Target sequence: MAVGGIEVPWEYDELVRLTRQALQDEREAAAFYDQLLRQVYRYDTVQALAQARHDERIHVMLLEDILRELTGMEPPPAGEVRPPVYGTVEEALRVALADEKEAIAFYERLAKMAITPAMRRTFLRIREDEILHATLLEALLRPDPPWMQNE

Starting binder sequence: DELSLAEIAGIAFDRLLERGPNEPLLNLLVNYLPSEADRAAREHGEEEIRREVMRTIEDAVRRFREAVAQ

Folding the sequences together gives this model.
């Protein structure tokens, strides 16, 4: 392996691969929230899920920009997204919560691998959004949320 | 490895400053996180931790209200 003129190639390849995986995951999350929004009606639920969907769409654009920087090429177009698979809205919220928690750890890993301070800041900002999404979902899943106790 | 309620409140507050009024984030700061801090104090007897969390949330809400009133 050449030294001095070449970055550590396996770490660069891994960063690119994981960033592509993150991009696919964000596209799937946006689609999942979009599908779920068609099946919920309570105002606080709609507002929380719409915020999450909006954020995931922004994350797609941010990750596309990072991939352009890393590869010098246009990122792949949106591919096939997974169909939603859940029996109830509560089950869907729990699936989303688990996915958000996995994303928190995933972006922490990406931030540690980032090759510029700007890239690291972007991954950490996305991680913060995923923390807030997990918290919003936890709030929706409580058996008696405070804003619903008078109903 | 788990984030504290105070860390989460800090993140929510930073987003409110950036985005302006945001009902889901405000509901986290005003309703959900204080309720969870109270629950933690009751269930674990951690009054100092509860006080720290409530100070962080109250400070964040106060700063947000000042920014919005501009």
């Amino acid at each position: 392996m050449a030294v001095g003129g070449i970055e550590v190639p396996w770490e660069y390849d891994e960063l690119v691969r994981l960033t592509r995986q993150a991009l696919q995951d964000e596209r799937e999350a946006a689609a999942f929230y979009d599908q779920l929004l068609r099946q919920v009606y309570r105002y606080d639920t709609v507002q929380a899920l719409a915020q999450a969907r909006h954020d995931e769409r922004i994350h797609v654009m941010l990750l596309e920009d990072i991939l352009r920087e890393l590869t010098g090429m246009e990122p792949p177009p949106a591919g096939e997204v997974r169909p939603p698979v859940y029996g109830t809205v509560e089950e869907a919220l729990r699936v989303a919560l688990a996915d958000e928690k996995e994303a928190i750890a995933f972006y922490e890993r990406l931030a540690k691998m980032a090759i510029t301070p700007a890239m690291r800041r972007t991954f950490l900002r996305i991680r913060e959004d995923e923390i807030l999404h997990a918290t919003l979902l936890e709030a929706l899943l409580r058996p008696d949320p405070p804003w619903m106790q008078n109903e | 490895d788990e984030l504290s309620l105070a860390e989460i409140a800090g993140i929510a507050f930073d987003r409110l400053l950036e985005r302006g009024p945001n009902e889901p984030l405000l509901n986290l700061l005003v309703n959900y996180l204080p309720s969870e801090a109270d629950r933690a104090a009751r269930e674990h007897g951690e009054e100092e931790i509860r006080r720290e969390v409530m100070r962080t949330i109250e400070d964040a809400v106060r700063r947000f209200r000042e920014a919005v009133a501009q």

The target is a rubrerythrin diiron-binding domain-containing protein from Bacillota, and the binder is a 70-residue minibinder. The site is mostly helical. Target I131, L132, T135 and L136 form a largely nonpolar middle, with charged D55, R125, E128 and D129 to one side, E138 and R142 to the other, and Y43, Q47, A48 and Q51 alongside. The binder covers it with helices 1 and 2 and the loop between them. Every structure and effect described here is predicted, and none comes from a binding measurement. Changes always refer to the binder, and the starting sequence is the first working design.

Trial 1. As a result of I11R/R19N/D38R, predicted affinity decreases greatly. The variant has no reliable pose, so only the old contacts can guide us. Binder I11 lies against target E128, I131 and L132, where arginine would bring charge to a partly nonpolar patch. Asparagine cannot keep the salt bridges from binder R19 to target D55 and D129. Binder D38 has no steady partner to lose.

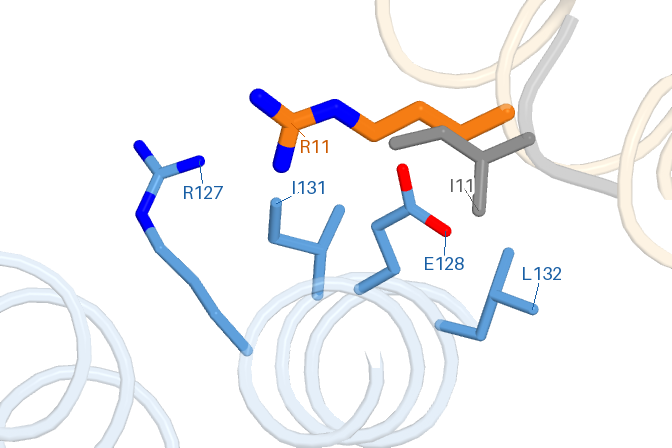
I11R overlaid on the earlier pose near target E128, I131 and L132, with the old side chain gray, the new one orange and target residues blue. The close-ups each come from a single predicted structure, whose polar contacts are dashed; the text follows the consensus of the predictions, so the two can differ.

Trial 2. Once I11L/L28M/E36Q is introduced, the modelled interaction with the target weakens sharply, and the binder's placement becomes uncertain. The changes look mild, but leucine branches differently from isoleucine, and methionine is more flexible than the L28 that rests on target T135 and L136. Glutamine also removes the charge that pairs binder E36 with target R142. Any of these could contribute.

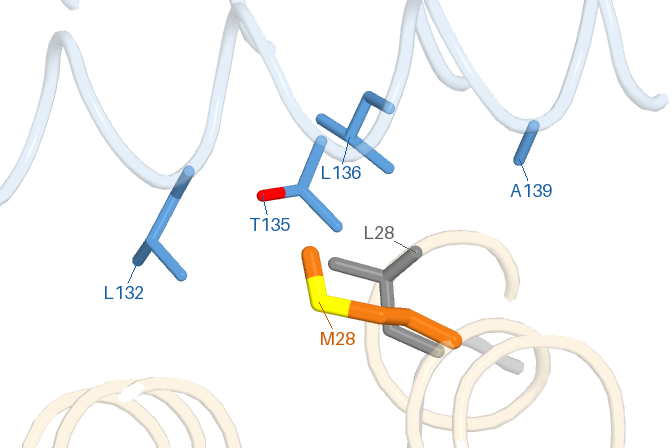
L28M overlaid on the earlier pose near target T135 and L136.

Trial 3. E23V/L28A/N31Y is predicted to be strongly detrimental to binding relative to the working design. In helix 2, V23 meets target Q47, giving up the hydrogen bond and packing that E23 has with target Y43. Alanine at 28 leaves target T135 and only grazes L136, and the new Y31 merely brushes target M148. The loss of buried surface is a plausible cause.

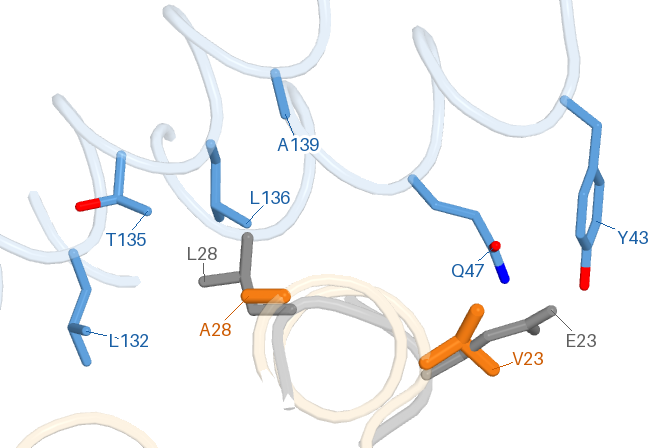
L28A and E23V near target Y43, Q47, T135 and L136.

Trial 4. As a result of I8T/L16F/P24T, predicted affinity increases greatly, and this variant becomes the working design. The pose shifts. Binder F16 reaches target L132, where L16 has no steady contact. T24, early in helix 2, sits against target Y43, D44 and Q47, whereas proline meets Q47, A48 and L136. The smaller T8 keeps only light contact with target I131 and T135, while binder A12 settles onto L132 and T135.

The shift has costs: binder L3 largely leaves target I131, I11 leaves L132, and R15 loses a hydrogen bond to the backbone of R125. Less bulk at 8 and more at 16 may seat helix 1 better, but no change is tested alone.

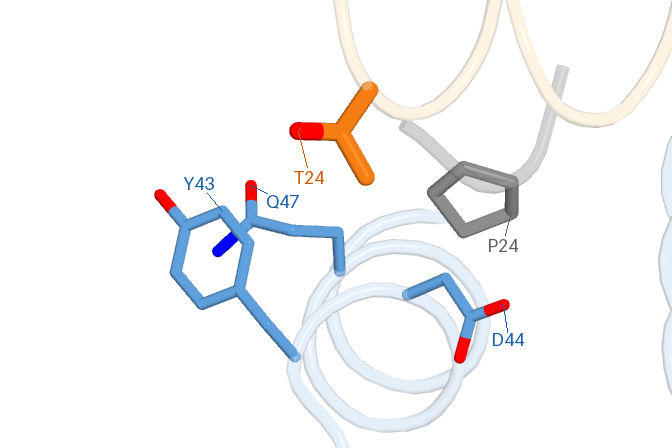
P24T near target Y43, D44 and Q47, with the old binder overlaid on the new pose.

Trial 5. Once A12G/E18M/Y32F is introduced, the computed interaction weakens markedly. Glycine removes the methyl group that binder A12 sets against target L132 and T135, and it tends to loosen a helix. M18 loses the salt bridge from binder E18 to target R125. F32 keeps the ring's contacts with target T135, E138, A139 and R142, but lacks the hydroxyl that bonds to E138.

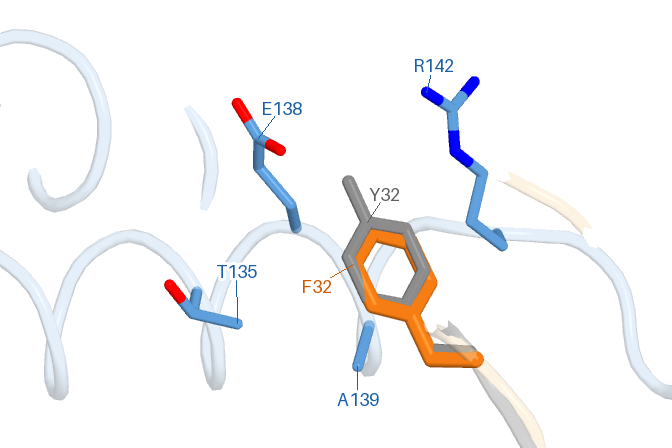
Y32F near target T135, E138, A139 and R142.

Trial 6. R15Y/L25R/L28I is expected to be very harmful to binding, and the model cannot place the variant with confidence. Binder R15 lays its long chain along target R125, E128 and L132 and forms a salt bridge with D129, which tyrosine cannot do. Arginine at 25 would crowd a charge against target Q47, A48 and Q51. Isoleucine reshapes the side chain at 28, which now faces target A139 and L140.

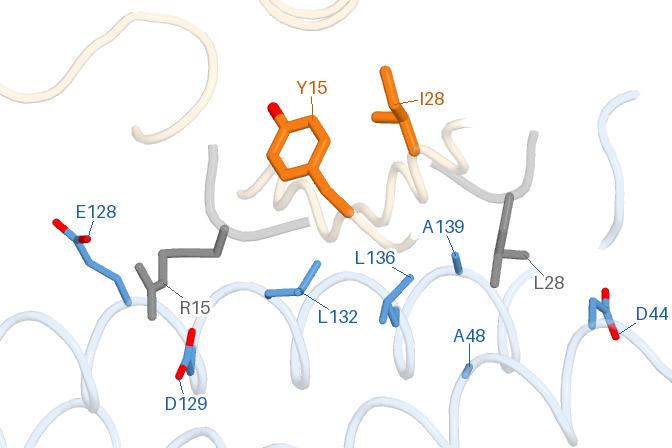
R15Y and L28I overlaid on the earlier pose near target E128, D129, L132 and A139.

Trial 7. As a result of L28S/N31A/L33R, predicted affinity falls steeply, with no dependable pose. Binder N31 has no steady contact, and L33 only skims target T135. The clearest suspect is the small, polar serine at 28, which could not cover target A139 and L140 as leucine does. Arginine at 33 might also disturb the binder's own fold.

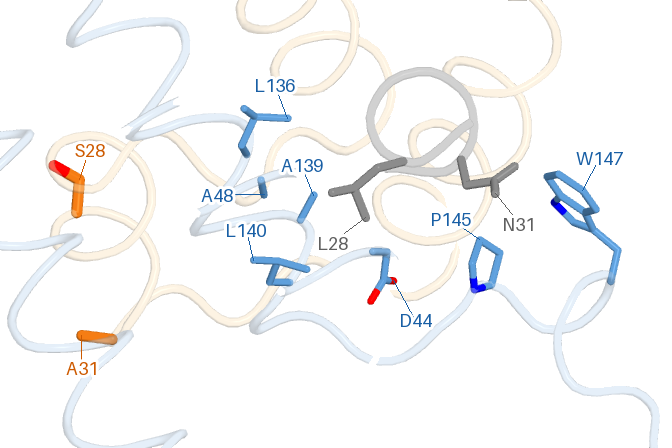
L28S and N31A overlaid on the earlier pose near target L136, A139, L140 and W147.

Trial 8. Once R19N/T24S/L29A is introduced, the modelled interaction becomes much weaker. All three side chains shrink. N19 loses the salt bridges to target D55 and D129, and A29 no longer reaches target T135 and L136. S24 keeps target Q47 and bonds to the backbone of A48, but leaves Y43 and D44. The pose shifts, lifting binder A12 off target L132 and T135, and new polar contacts from binder R15 and N22 apparently do not compensate.

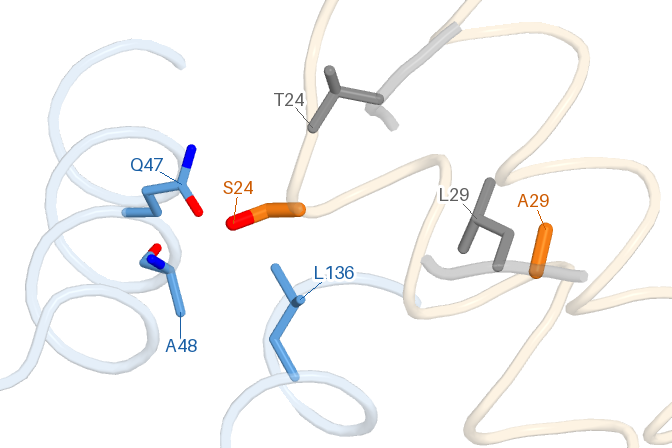
T24S and L29A near target Q47, A48 and L136, with the old binder overlaid on the new pose.

Trial 9. I11Y/R19Y/T24Y is predicted to be highly unfavorable for binding compared with the working design. The tyrosines do find partners. Binder Y11 adds target L132, and Y24 moves to target A48, Q51, L132 and L136, bonding to the backbone of L132. Y19, however, trades the salt bridges for a hydrogen bond to target R125, and a shift in pose again takes binder A12 off the target. The large rings may prop the binder away from its closer fit.

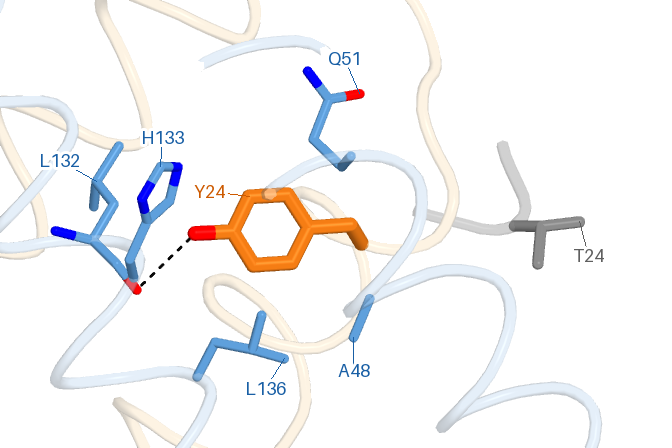
T24Y near target A48, Q51, L132 and L136, with the old binder overlaid on the new pose.

Trial 10. As a result of A12I/N22H/Y32T, expected affinity decreases greatly, and no trustworthy pose emerges. Isoleucine needs more room than alanine against target L132 and T135. Histidine may not preserve the hydrogen bond from the binder's loop residue N22 to target Q47. Threonine is too short to replace the Y32 ring, which spans target T135 to R142.

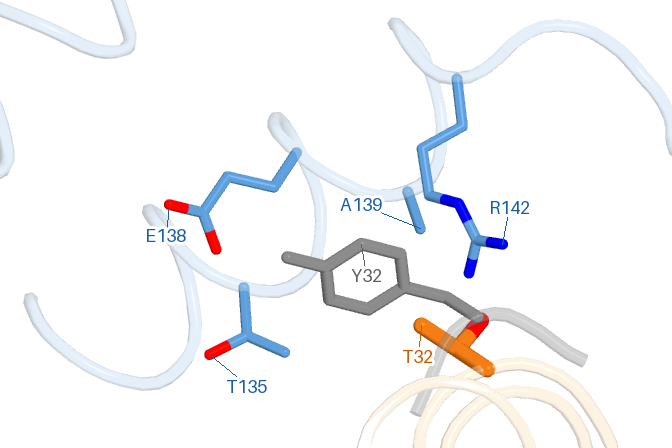
Y32T near target T135, E138, A139 and R142.

Trial 11. Once D1M/I11N/N31M is introduced, the predicted interaction weakens severely, leaving the pose unresolved. Methionine removes the like charge that binder D1 holds near target E108, which should be harmless, and binder N31 has no steady contact. Suspicion therefore falls on the polar asparagine at 11, a poor substitute for isoleucine against target I131, though it is not tested alone.

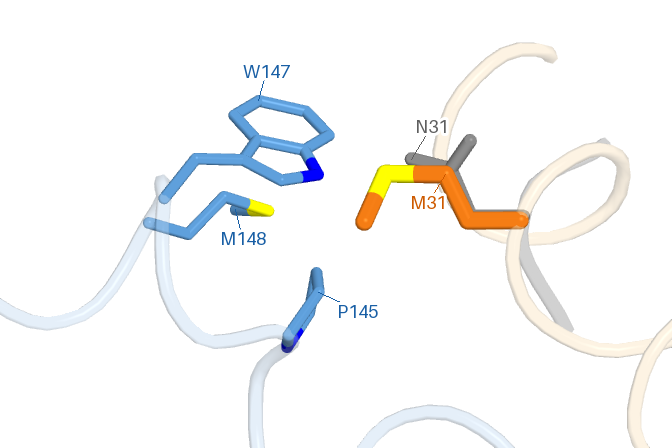
N31M near target P145, W147 and M148.

Trial 12. L29I/N31D/L33F is predicted to be much worse for binding than the working design. Binder I29 keeps target T135 but loses L136, while F33 makes firmer contact with T135 and D31 finds no steady partner. Isoleucine branches close to the backbone and may lack leucine's reach here. Still, the contact differences are small for so large a drop.

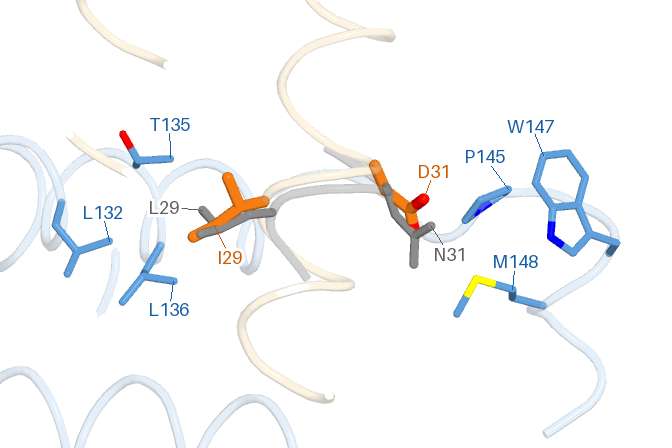
L29I and N31D near target T135, L136 and W147.

Trial 13. As a result of L3I/N31Y/Y32K, computed affinity drops sharply. Binder I3 gains a firmer contact with target I131, and Y31 makes no steady one. K32 retains only target A139, losing the ring's other contacts and its hydrogen bond to E138. The pose shifts, and binder A12 leaves target L132 and T135. A flexible lysine seems a poor stand-in for a flat ring, even with an acidic residue nearby.

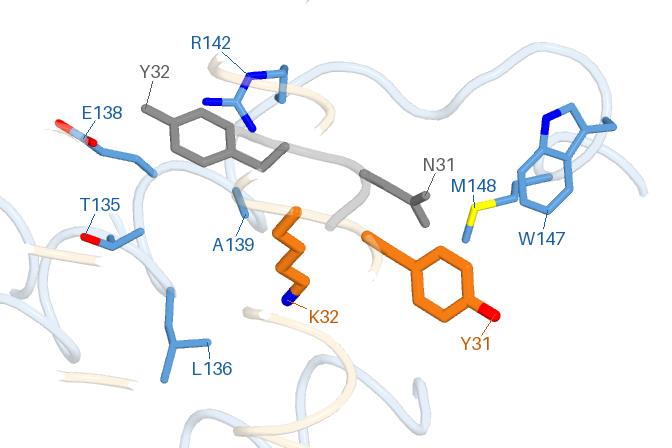
Y32K and N31Y near target T135, E138, A139 and R142.

Trial 14. Once D1S/R19K/F64Y is introduced, the modelled interaction strengthens, and this variant becomes the working design. Serine removes the negative charge near target E108, and the binder's backbone at S1 forms a hydrogen bond with that residue. K19 keeps the salt bridges to target D55 and D129 and the contact with Q51, and its chain now also lies against D55 and L132. Binder L25 and L28 both gain target L136. Y64, in helix 3, has no steady target contact. Less repulsion and closer packing could each explain the gain.

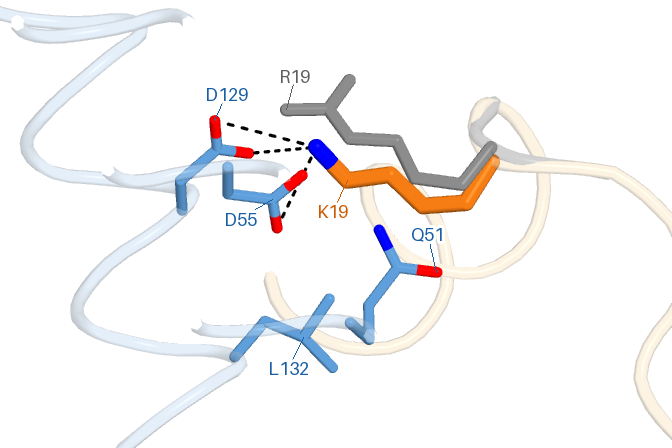
R19K near target Q51, D55, D129 and L132.

Trial 15. I11L/L28V/L29I is expected to be strongly detrimental to binding, although every side chain stays aliphatic. Binder L11 keeps target I131 but loses E128. The shorter V28 loses target A139 and L140, and I29 holds L136 but loses L132 and T135. Binder R15 and L25 also slip off target L132 and L136, respectively. This surface appears to need particular shapes as well as nonpolar character.

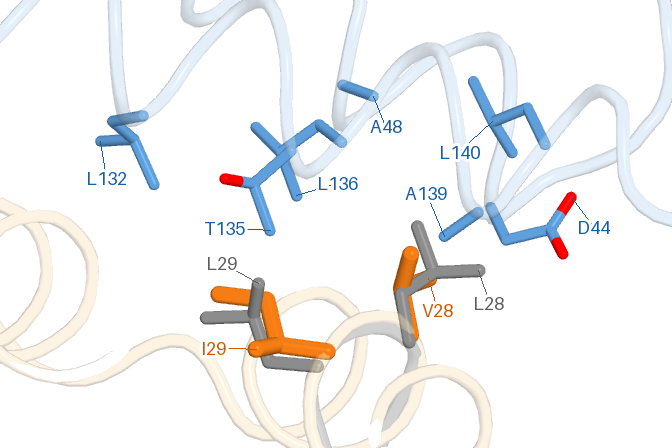
L28V and L29I near target L132, T135, L136, A139 and L140.

Trial 16. As a result of L3F/F16L/L25F, predicted affinity decreases. Returning to leucine at 16 leaves only a glancing contact with target L132. Binder F3 gains firmer contact with target R127 and I131, and binder E18 pairs with target R125. F25 meets the same target residues as L25 (Q47, A48, Q51 and L136), but neighboring binder N22 and T24 lose Q47. The result fits a useful ring at 16, crowding at 25, or both.

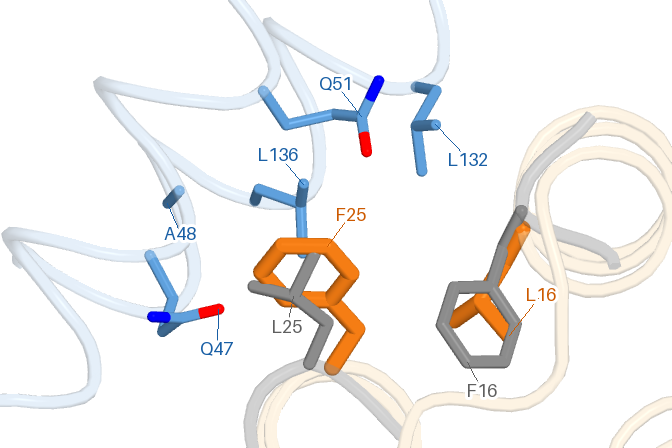
L25F and F16L near target Q47, A48, Q51, L132 and L136.

Trial 17. Once Y32E/E36D/R39W is introduced, the computed interaction weakens greatly, and the binder has no convincing placement. Binder E36 and R39 have no steady contacts in the working design, which points toward position 32. Glutamate there might pair with target R142, but it removes the ring and brings a like charge close to target E138.

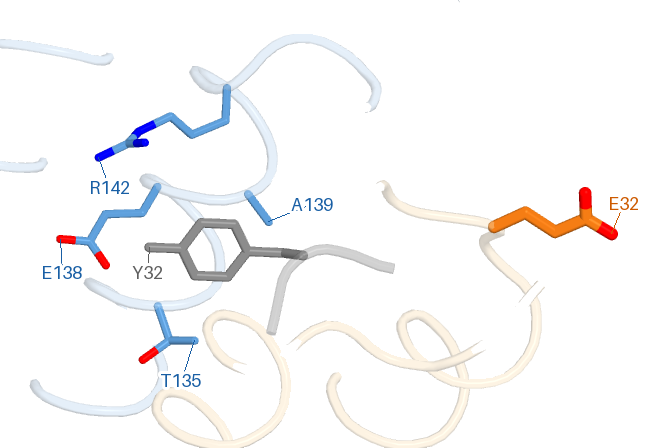
Y32E overlaid on the earlier pose near target T135, E138, A139 and R142.

Trial 18. R15I/L29F/R39N is predicted to be very damaging to binding relative to the working design. Binder I15 keeps the packing with target R125, E128 and L132 and removes the repulsion with R125, but loses the salt bridge to D129. F29 meets the same target residues as leucine, and N39 only brushes target R142. Binder F16 loses target L132 and Y32 loses T135, perhaps because the bulkier F29 displaces them.

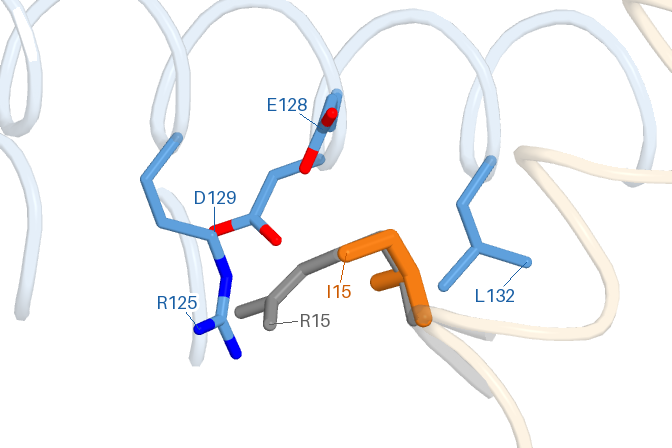
R15I near target R125, E128, D129 and L132.

Trial 19. As a result of L3E/A12I/K19Y, predicted affinity decreases greatly. Binder E3 has no steady contact. Y19 keeps target Q51 and forms a hydrogen bond with D55, but loses the salt bridges and L132. I12 still meets target L132 and T135, yet the pose shifts, separating binder F16 from target L132 and N22 from Q47. The larger residue at 12 may act as a wedge, and new contacts from binder E7 and T8 do not appear to offset the losses.

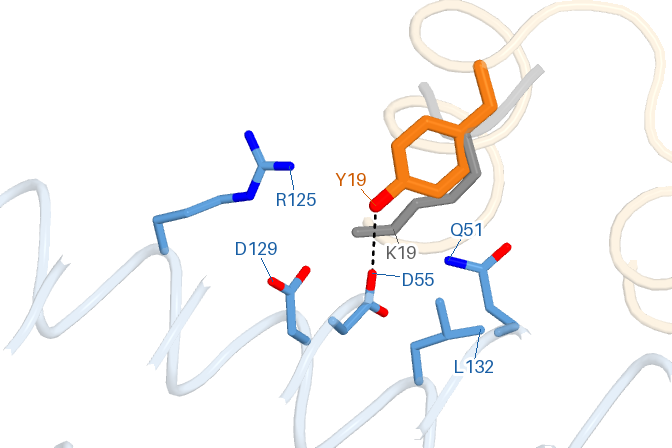
K19Y near target Q51, D55, D129 and L132.

The best design overall comes from trial 14 and carries D1S/I8T/L16F/R19K/P24T/F64Y. It is predicted to bind far better than the start, with a confidently modelled interface.

Final binder sequence: SELSLAETAGIAFDRFLEKGPNETLLNLLVNYLPSEADRAAREHGEEEIRREVMRTIEDAVRRYREAVAQ

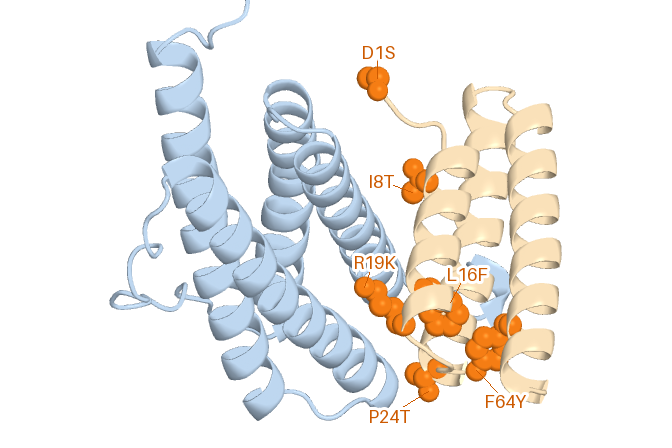
The final complex, with the target pale blue, the binder pale orange and the side chains that differ from the start as orange spheres.

Because every trial combines changes, preferences at single positions remain inferences. The predictions favor close, shape-matched cover of target I131, L132, T135 and L136. In binder helix 1, that means isoleucine at 11, a small alanine at 12 and phenylalanine at 16. In helix 2, it means leucines at 25, 28 and 29, and a tyrosine at 32 that lies across target T135, A139 and R142 and bonds to E138.

Around this core, the predictions favor long, positive side chains on the binder: R15 toward target D129, and K19 toward D55 and D129. They also favor compact polar residues, N22 and T24, beside target Q47, and an uncharged residue at position 1 near target E108. The things to avoid are losing the positive charge at 15 or 19, replacing the tyrosine at 32, shrinking or enlarging position 12, and swapping the core aliphatic residues, even for close relatives.